# Side-chain changes in a minibinder for a MazG-like protein

The target was a MazG-like family protein from Streptomyces, or possibly one domain of it. Its mostly helical site offered a hydrophobic patch between a short loop and a run of glutamates.

Target sequence: MDGATWDGVHKLRDWLDSEGQAAAGDVRLLRVLKIGEEFGEAAEAITGVLGANPRKGNSHDWQDVEKELSDVIVTAMVALATITTDAAKVLDERVEHLIVRARGEELPETGTSDGVHSSE

Starting 67-residue minibinder: PNFTPQQRDVIEFIKRNLRKNRWLLEQGFGEAAERFVAGDLALIEEVKKSYFPPEQFAEVDRLANAQ

This is the structural model for those sequences.
Amino acid sequence: MDGATWDGVHKLRDWLDSEGQAAAGDVRLLRVLKIGEEFGEAAEAITGVLGANPRKGNSHDWQDVEKELSDVIVTAMVALATITTDAAKVLDERVEHLIVRARGEELPETGTSDGVHSSE
Amino acid sequence: PNFTPQQRDVIEFIKRNLRKNRWLLEQGFGEAAERFVAGDLALIEEVKKSYFPPEQFAEVDRLANAQ
């Protein structure tokens, strides 16, 4: 993952913190819940592309789906960065773990560490 | 009871999520949507407990379910 993307994500997190969310309650809960909201927007966009509501026709295009999926991704990255100071490392290790698992169904498994570090 | 601006934002956020959950259940996506909504509702309860004292829960619920 590009370092500039994570820099932007950290700026978004800090921006949200500056709005007082962190002082009012546990923002980790809010930021995880936000992912669900963005998923809902993505679901609406994809059904709009497919014309699932025949009364409205095709209300969305694939660019709308791209935008909403990007919002899901960024929102999840913000939530992860809220939970841990090592968000980029956590994500990279998870991607590698999933690649190894996919290969393990067809090839011998490679040795990878699945260790999780608490962040404070 | 007077909610802070941040608490009002949380109430509105809950309200939007509840509306989206109803929409998802209406789309015919089956068990996947039901499981997502159930988990989402459980998280909404934790958000409510984190941002509001218990004596405010009924008013939060009323506002979040209002049209």
């Amino acid at each position: 993952m590009d370092g500039a993307t994570w820099d932007g994500v950290h700026k978004l997190r800090d921006w949200l913190d500056s709005e007082g969310q962190a002082a009012a309650g546990d923002v980790r809960l809010l930021r995880v819940l936000k992912i669900g909201e963005e998923f809902g927007e993505a679901a609406e966009a994809i059904t709009g592309v497919l014309g699932a509501n025949p009364r409205k026709g095709n209300s969305h295009d694939w660019q709308d789906v791209e935008k909403e999926l990007s919002d899901v991704i960024v929102t999840a990255m913000v939530a992860l960065a809220t939970i841990t100071t090592d968000a980029a490392k956590v994500l990279d290790e998870r991607v590698e773990h999933l690649i190894v698992r996919a290969r393990g169904e067809e090839l011998p498994e490679t040795g990878t560490s699945d260790g999780v570090h608490s962040s404070e | 009871p007077n909610f802070t601006p941040q608490q009002r934002d949380v109430i509105e956020f809950i309200k939007r999520n509840l509306r989206k959950n109803r929409w998802l259940l209406e789309q015919g996506f089956g068990e996947a949507a039901e499981r997502f909504v159930a988990g989402d509702l459980a998280l909404i309860e934790e958000v409510k407990k984190s941002y509001f004292p218990p004596e405010q829960f009924a008013e939060v619920d009323r506002l979040a379910n209002a049209q």

The binder's first helix ran from target L30 toward target E37, E41 and E44, while its second covered target L29, V32 and L33 and reached the loop at target D26. All structures and outcomes here came from computation, not from experiment. Each variant was built from the current lead, and its changes were kept only if it outperformed that lead.

## P1V

Binder P1, in the terminal loop, had no stable contact with the target. The predicted effect of valine was positive, making this the current lead. V1 made no lasting contact either, while binder K20 traded its salt bridges to target E41 and E44 for packing and a backbone hydrogen bond at target G36. These contacts did not readily explain the gain.

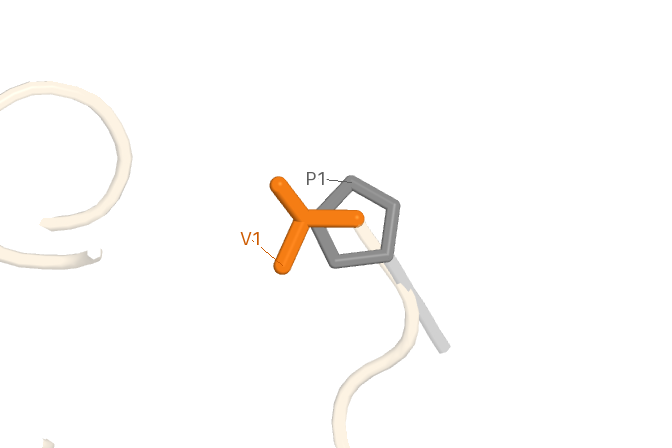
P1V, with the old side chain gray and the new one orange; target residues, blue in close-ups, were too distant to draw. Only one of the repeated predictions is pictured each time, with dashes for its possible hydrogen bonds; some don't hold up in repeat predictions, and the text doesn't count them.

## F13N + F29M + E46S + Y51E

Binder F13 lay against target L30, L33, K34 and E37, and binder Y51 against target A24 to D26 and L30. Binder F29 met target T47, and binder E46 grazed target L29. The predicted effect was strongly negative, leaving no reliable binding arrangement. Removing three aromatic rings probably cost too much buried surface.

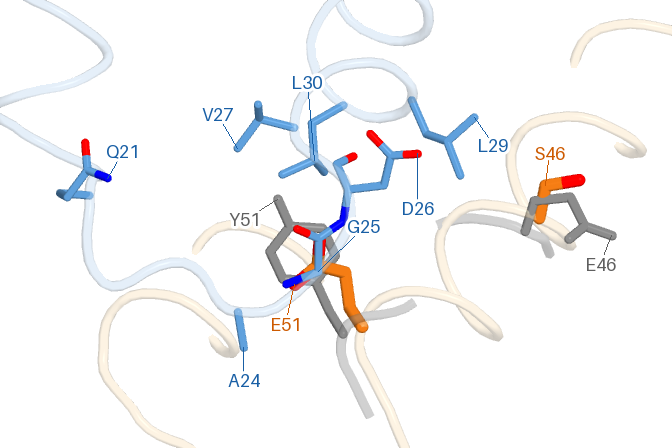
Y51E and E46S near target A24 to V27, L29 and L30.

## Q6L + L43F + I44R + S50N

Binder Q6 and S50 hydrogen-bonded to the target backbone at G20 and D26. Binder L43 covered target L29, V32 and L33, sharing the last with binder I44. The modelled interaction became far weaker, and the binder's placement was uncertain. A bulky ring and a new charge may have suited the hydrophobic patch poorly.

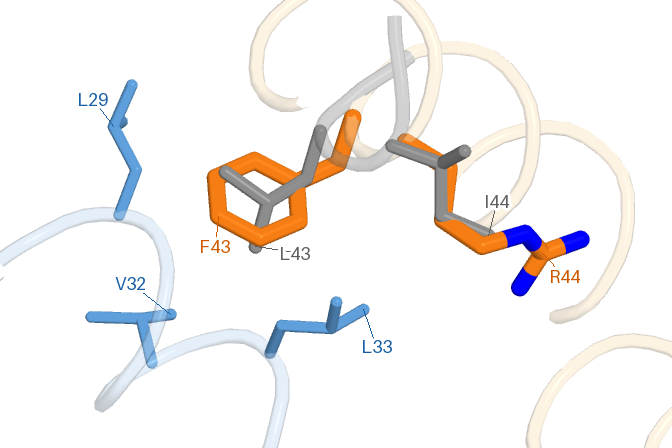
L43F and I44R beside target L29, V32 and L33.

## D40E + E46R + S50H

Binder D40 brushed target L33 and G36, binder E46 skimmed target L29, and binder S50 bonded to target D26. The predicted effect was large and negative. H50 kept that backbone bond and added packing, but binder V10 lost target L30 and binder K20 lost target G36. The larger side chains possibly shifted the first helix.

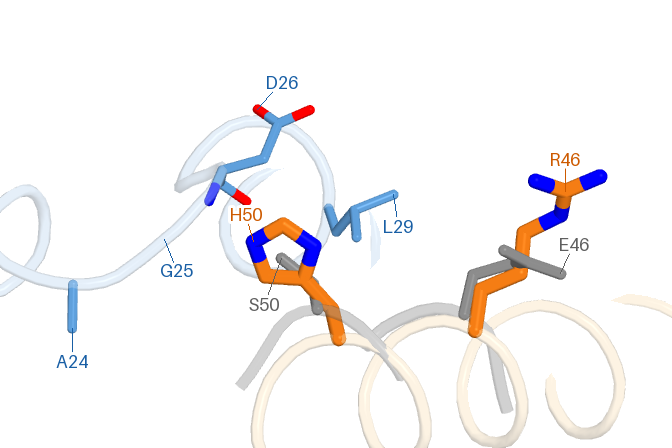
S50H and E46R with target A24, G25, D26 and L29.

## D40T

Binder D40, on the second helix, only just reached target L33 and G36. Threonine left the modelled interaction essentially unchanged and was not kept. T40 rested on target L33, and binder K20 swapped target G36 for its earlier salt bridges, suggesting an even trade.

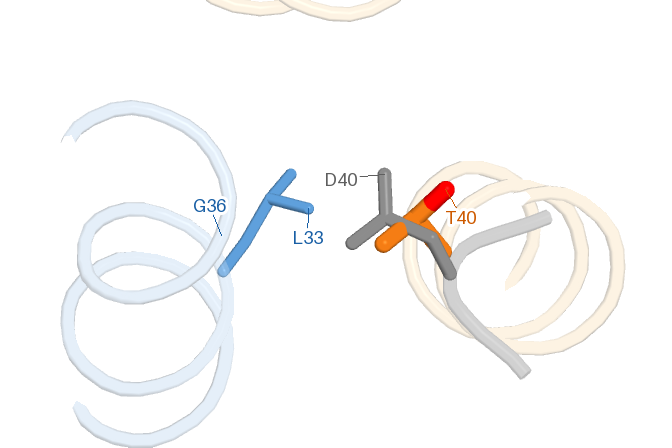
D40T next to target L33 and G36.

## Q6E + K20Y + D40Q

Binder Q6 contacted target G20 and Q21, binder K20 lay over target G36 and G40, and binder D40 grazed target L33 and G36. The modelled interaction got weaker. Binder E6 touched target A24 without a hydrogen bond, and binder Y20 covered target E37, G40 and E41. A more negative binder was plausibly less suited to this acidic site.

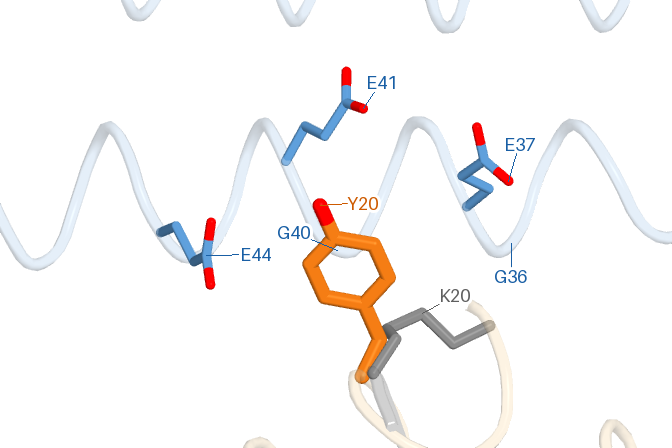
K20Y among target G36, E37, G40, E41 and E44.

## Q6E + L24V + V47Y

Binder Q6 bonded to target G20, binder L24 leaned on target F39, and binder V47 sat against target L29 and L30. The predicted effect was sharply negative, with no dependable complex. Tyrosine may have crowded the target leucines, while the shorter valine may have fallen short of target F39.

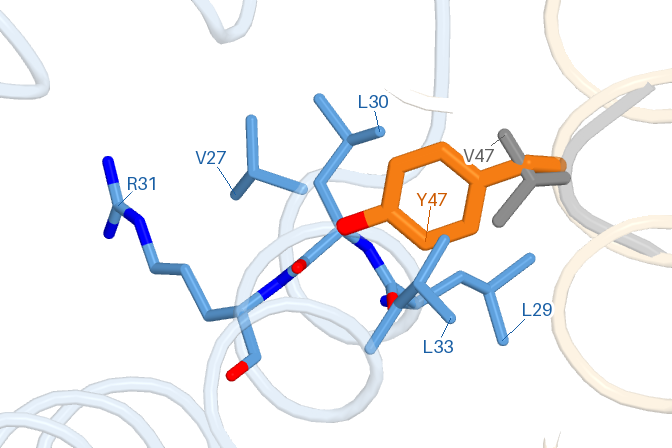
V47Y, overlaid on the earlier design's pose, with target V27, L29, L30, R31 and L33.

## K20S + L24Y + V47W

Binder K20 touched target G36 and G40, binder L24 met target F39, and binder V47 met target L29 and L30. Together these changes greatly weakened the modelled interaction, and no clear docking emerged. Two large rings in place of compact aliphatic groups could have held the helices apart.

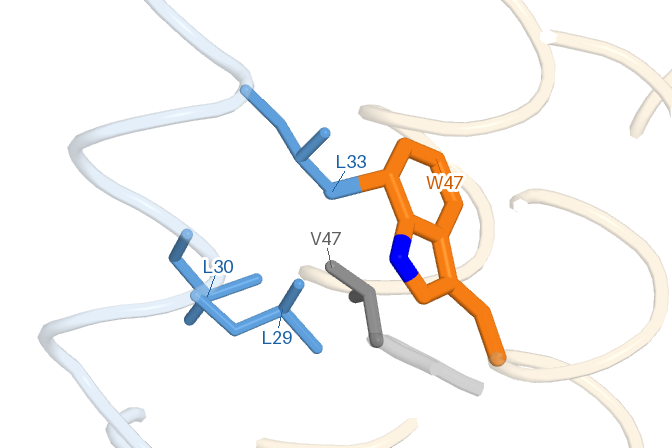
V47W beside target L29, L30 and L33.

## F13L + R19K + D40T

Binder F13 spanned target L30, L33, K34 and E37; binder R19 had no consistent partner, and binder D40 only marginal ones. The modelled interaction got stronger, and all three changes entered the current lead. L13 kept every partner except target E37, against which binder R16 and N17 now packed, N17 also bonding to its backbone. The smaller leucine perhaps made room for them, although it was never tested alone.

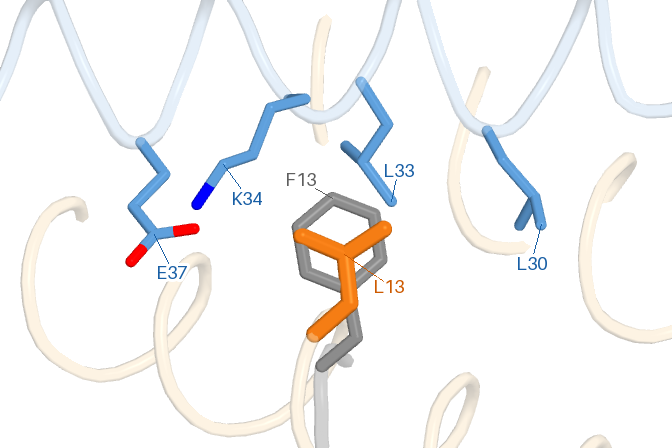
F13L with target L30, L33, K34 and E37.

## A32G + R35E + G39A + P53A

Binder A32, R35 and G39 in the second helix, and P53 in a loop, all lacked persistent target contacts. The predicted effect was positive, so this became the current lead. The new residues also stayed off the target, leaving the gain unexplained by contacts. Alanine favors helices more than glycine does, but this variant made that swap in both directions.

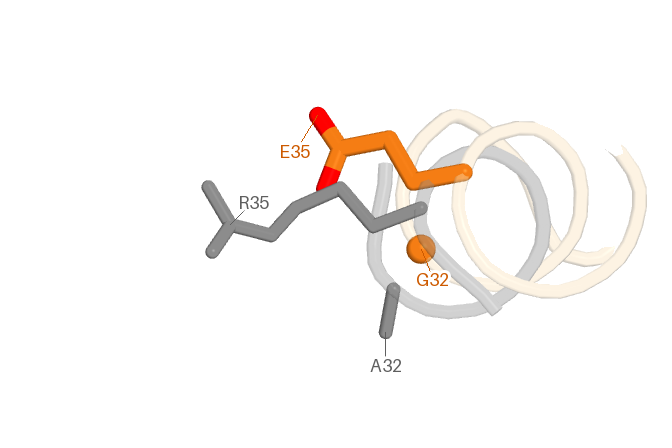
A32G and R35E, with no target residue near enough to draw.

## L24E + L43R + S50D

Binder L24 rested on target F39, binder L43 on target L29, V32 and L33, and binder S50 bonded to target D26. A much weaker modelled interaction followed. Binder D50 retained the bond, but binder E24 and R43 made only glancing contacts. Charged groups resist shedding water, which probably made them poor substitutes against nonpolar surfaces.

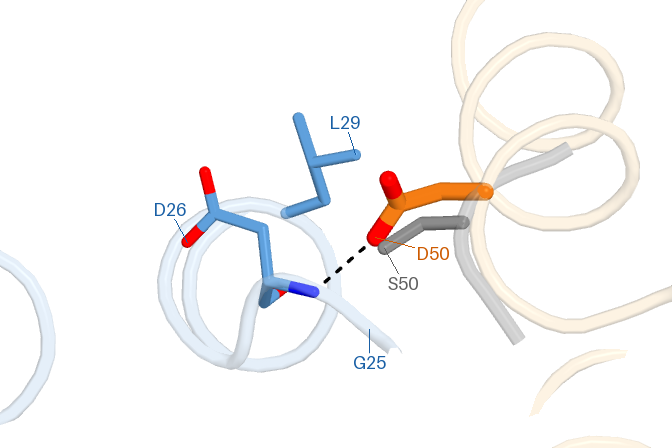
S50D near target G25, D26 and L29.

## Q6R + K20E + L43W

In the current lead, binder Q6 bonded to the backbone of target E19, binder K20 paired with target E41 and E44, and binder L43 covered the hydrophobic patch. The predicted effect was heavily negative, and the binder could not be placed reliably. Repulsion between glutamates and crowding by tryptophan were both plausible causes.

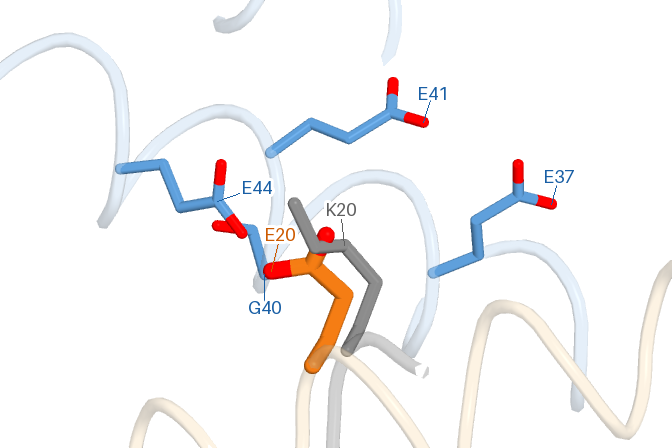
K20E with target E37, G40, E41 and E44.

## P5A + E12A + E26D

Binder P5, E12 and E26 lay in the first helix without regular target partners. The predicted effect was about neutral, and the current lead stayed. Their replacements also made no stable contacts, which likely explained the tolerance.

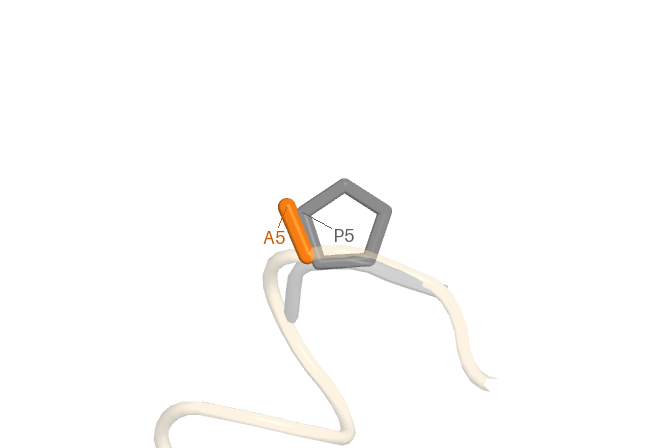
P5A, with no target residue within drawing range.

## L13I + L24F + F36L

Binder L13 touched target L30, L33 and K34, while binder L24 and F36 shared target F39. The modelled interaction weakened. Binder F24 added target G40 and A43, but binder I13 lost target K34 and binder Y51 lost a backbone bond to target G25. The reshaped surface apparently fitted less well overall.

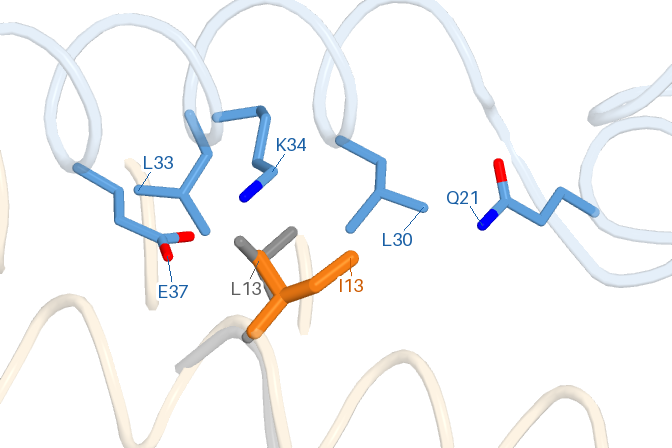
L13I among target Q21, L30, L33, K34 and E37.

## L24K + F29L + I44L + V47I

Binder L24 met target F39, binder F29 brushed target T47, and binder I44 and V47 lay on the target leucines. This set had a large negative predicted effect. Binder L44 and I47 stayed on the patch, but binder K24 and L29 had no stable partners, and binder N17 exchanged its backbone bond at target E37 for a side-chain one. That end of the interface may have loosened.

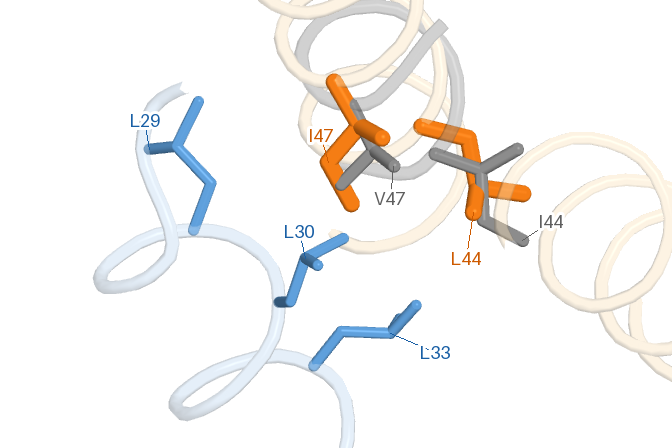
V47I and I44L against target L29, L30 and L33.

## L13M + K20M + L43I

Binder L13 and L43 both contacted target L33 and its neighbors, and binder K20 formed salt bridges with target E41 and E44. The modelled interaction got much weaker. Binder M13 kept its predecessor's contacts, but M20 lost the bridges and I43 reached only target L33. Reduced hydrophobic coverage and lost charge pairing probably both contributed.

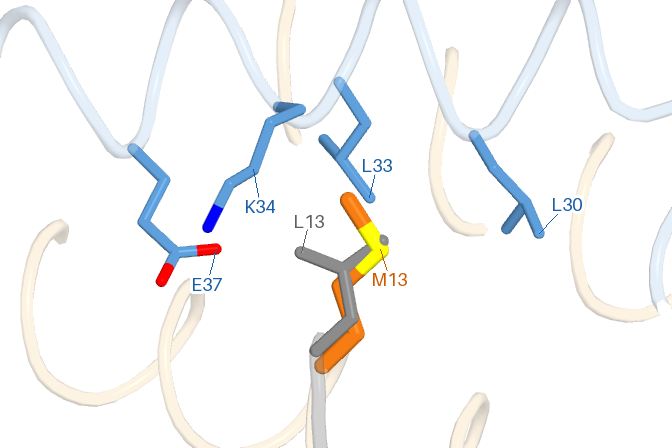
L13M beside target L30, L33, K34 and E37.

## N17Q + L43I + E46M + Y51M

Binder N17 bonded to the backbone of target E37, and binder Y51 to that of target Q21, G25 and V27. Binder L43 covered the patch, whose edge binder E46 grazed. The predicted effect was severely negative, with no trustworthy binding geometry. Methionine lacks tyrosine's ring and hydroxyl, one possible cause among four simultaneous changes.

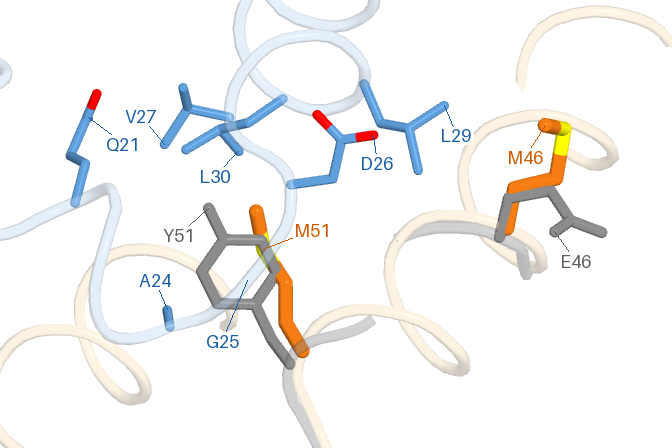
Y51M and E46M near target Q21, A24 to V27, L29 and L30.

## The final design

The best design carried P1V + F13L + R19K + A32G + R35E + G39A + D40T + P53A. Its modelled interaction was far stronger than the starting design's, and its interface was predicted with confidence.

Final sequence: VNFTPQQRDVIELIKRNLKKNRWLLEQGFGEGAEEFVAATLALIEEVKKSYFAPEQFAEVDRLANAQ

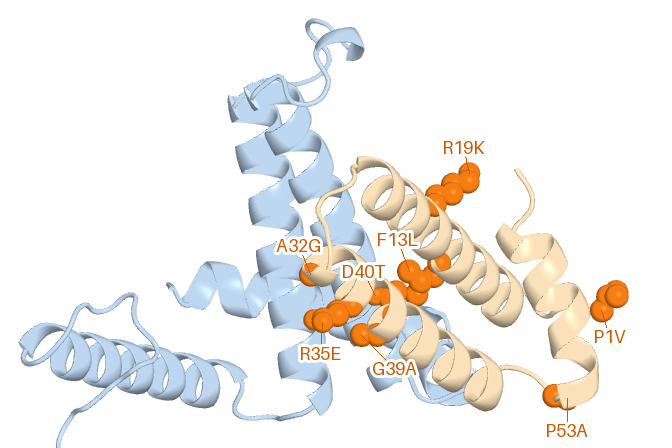
The final complex, with the target pale blue, the binder pale orange and side chains differing from the start as orange spheres.

## What this target wanted from a binder

The predictions favored compact hydrophobic side chains, binder V10, L13, L43, I44 and V47, over target L29, L30, V32 and L33. Binder L24 and F36 covered target F39, with binder W23 on target A43, E44 and T47. Around this core, binder Q6, N17, S50 and Y51 hydrogen-bonded to the target backbone. Positive binder R16 and K20 faced the glutamates, although K20's salt bridges did not consistently track the outcome.

The predictions disfavored variants that put charges at binder positions 24, 43 or 44, put large rings at 24, 43 or 47, or replaced binder K20, L43, S50 or Y51. Because those changes always came in groups, each warning remained an inference. The favored pattern preserved this core and its polar rim, with most accepted changes lying at or beyond the interface's edge.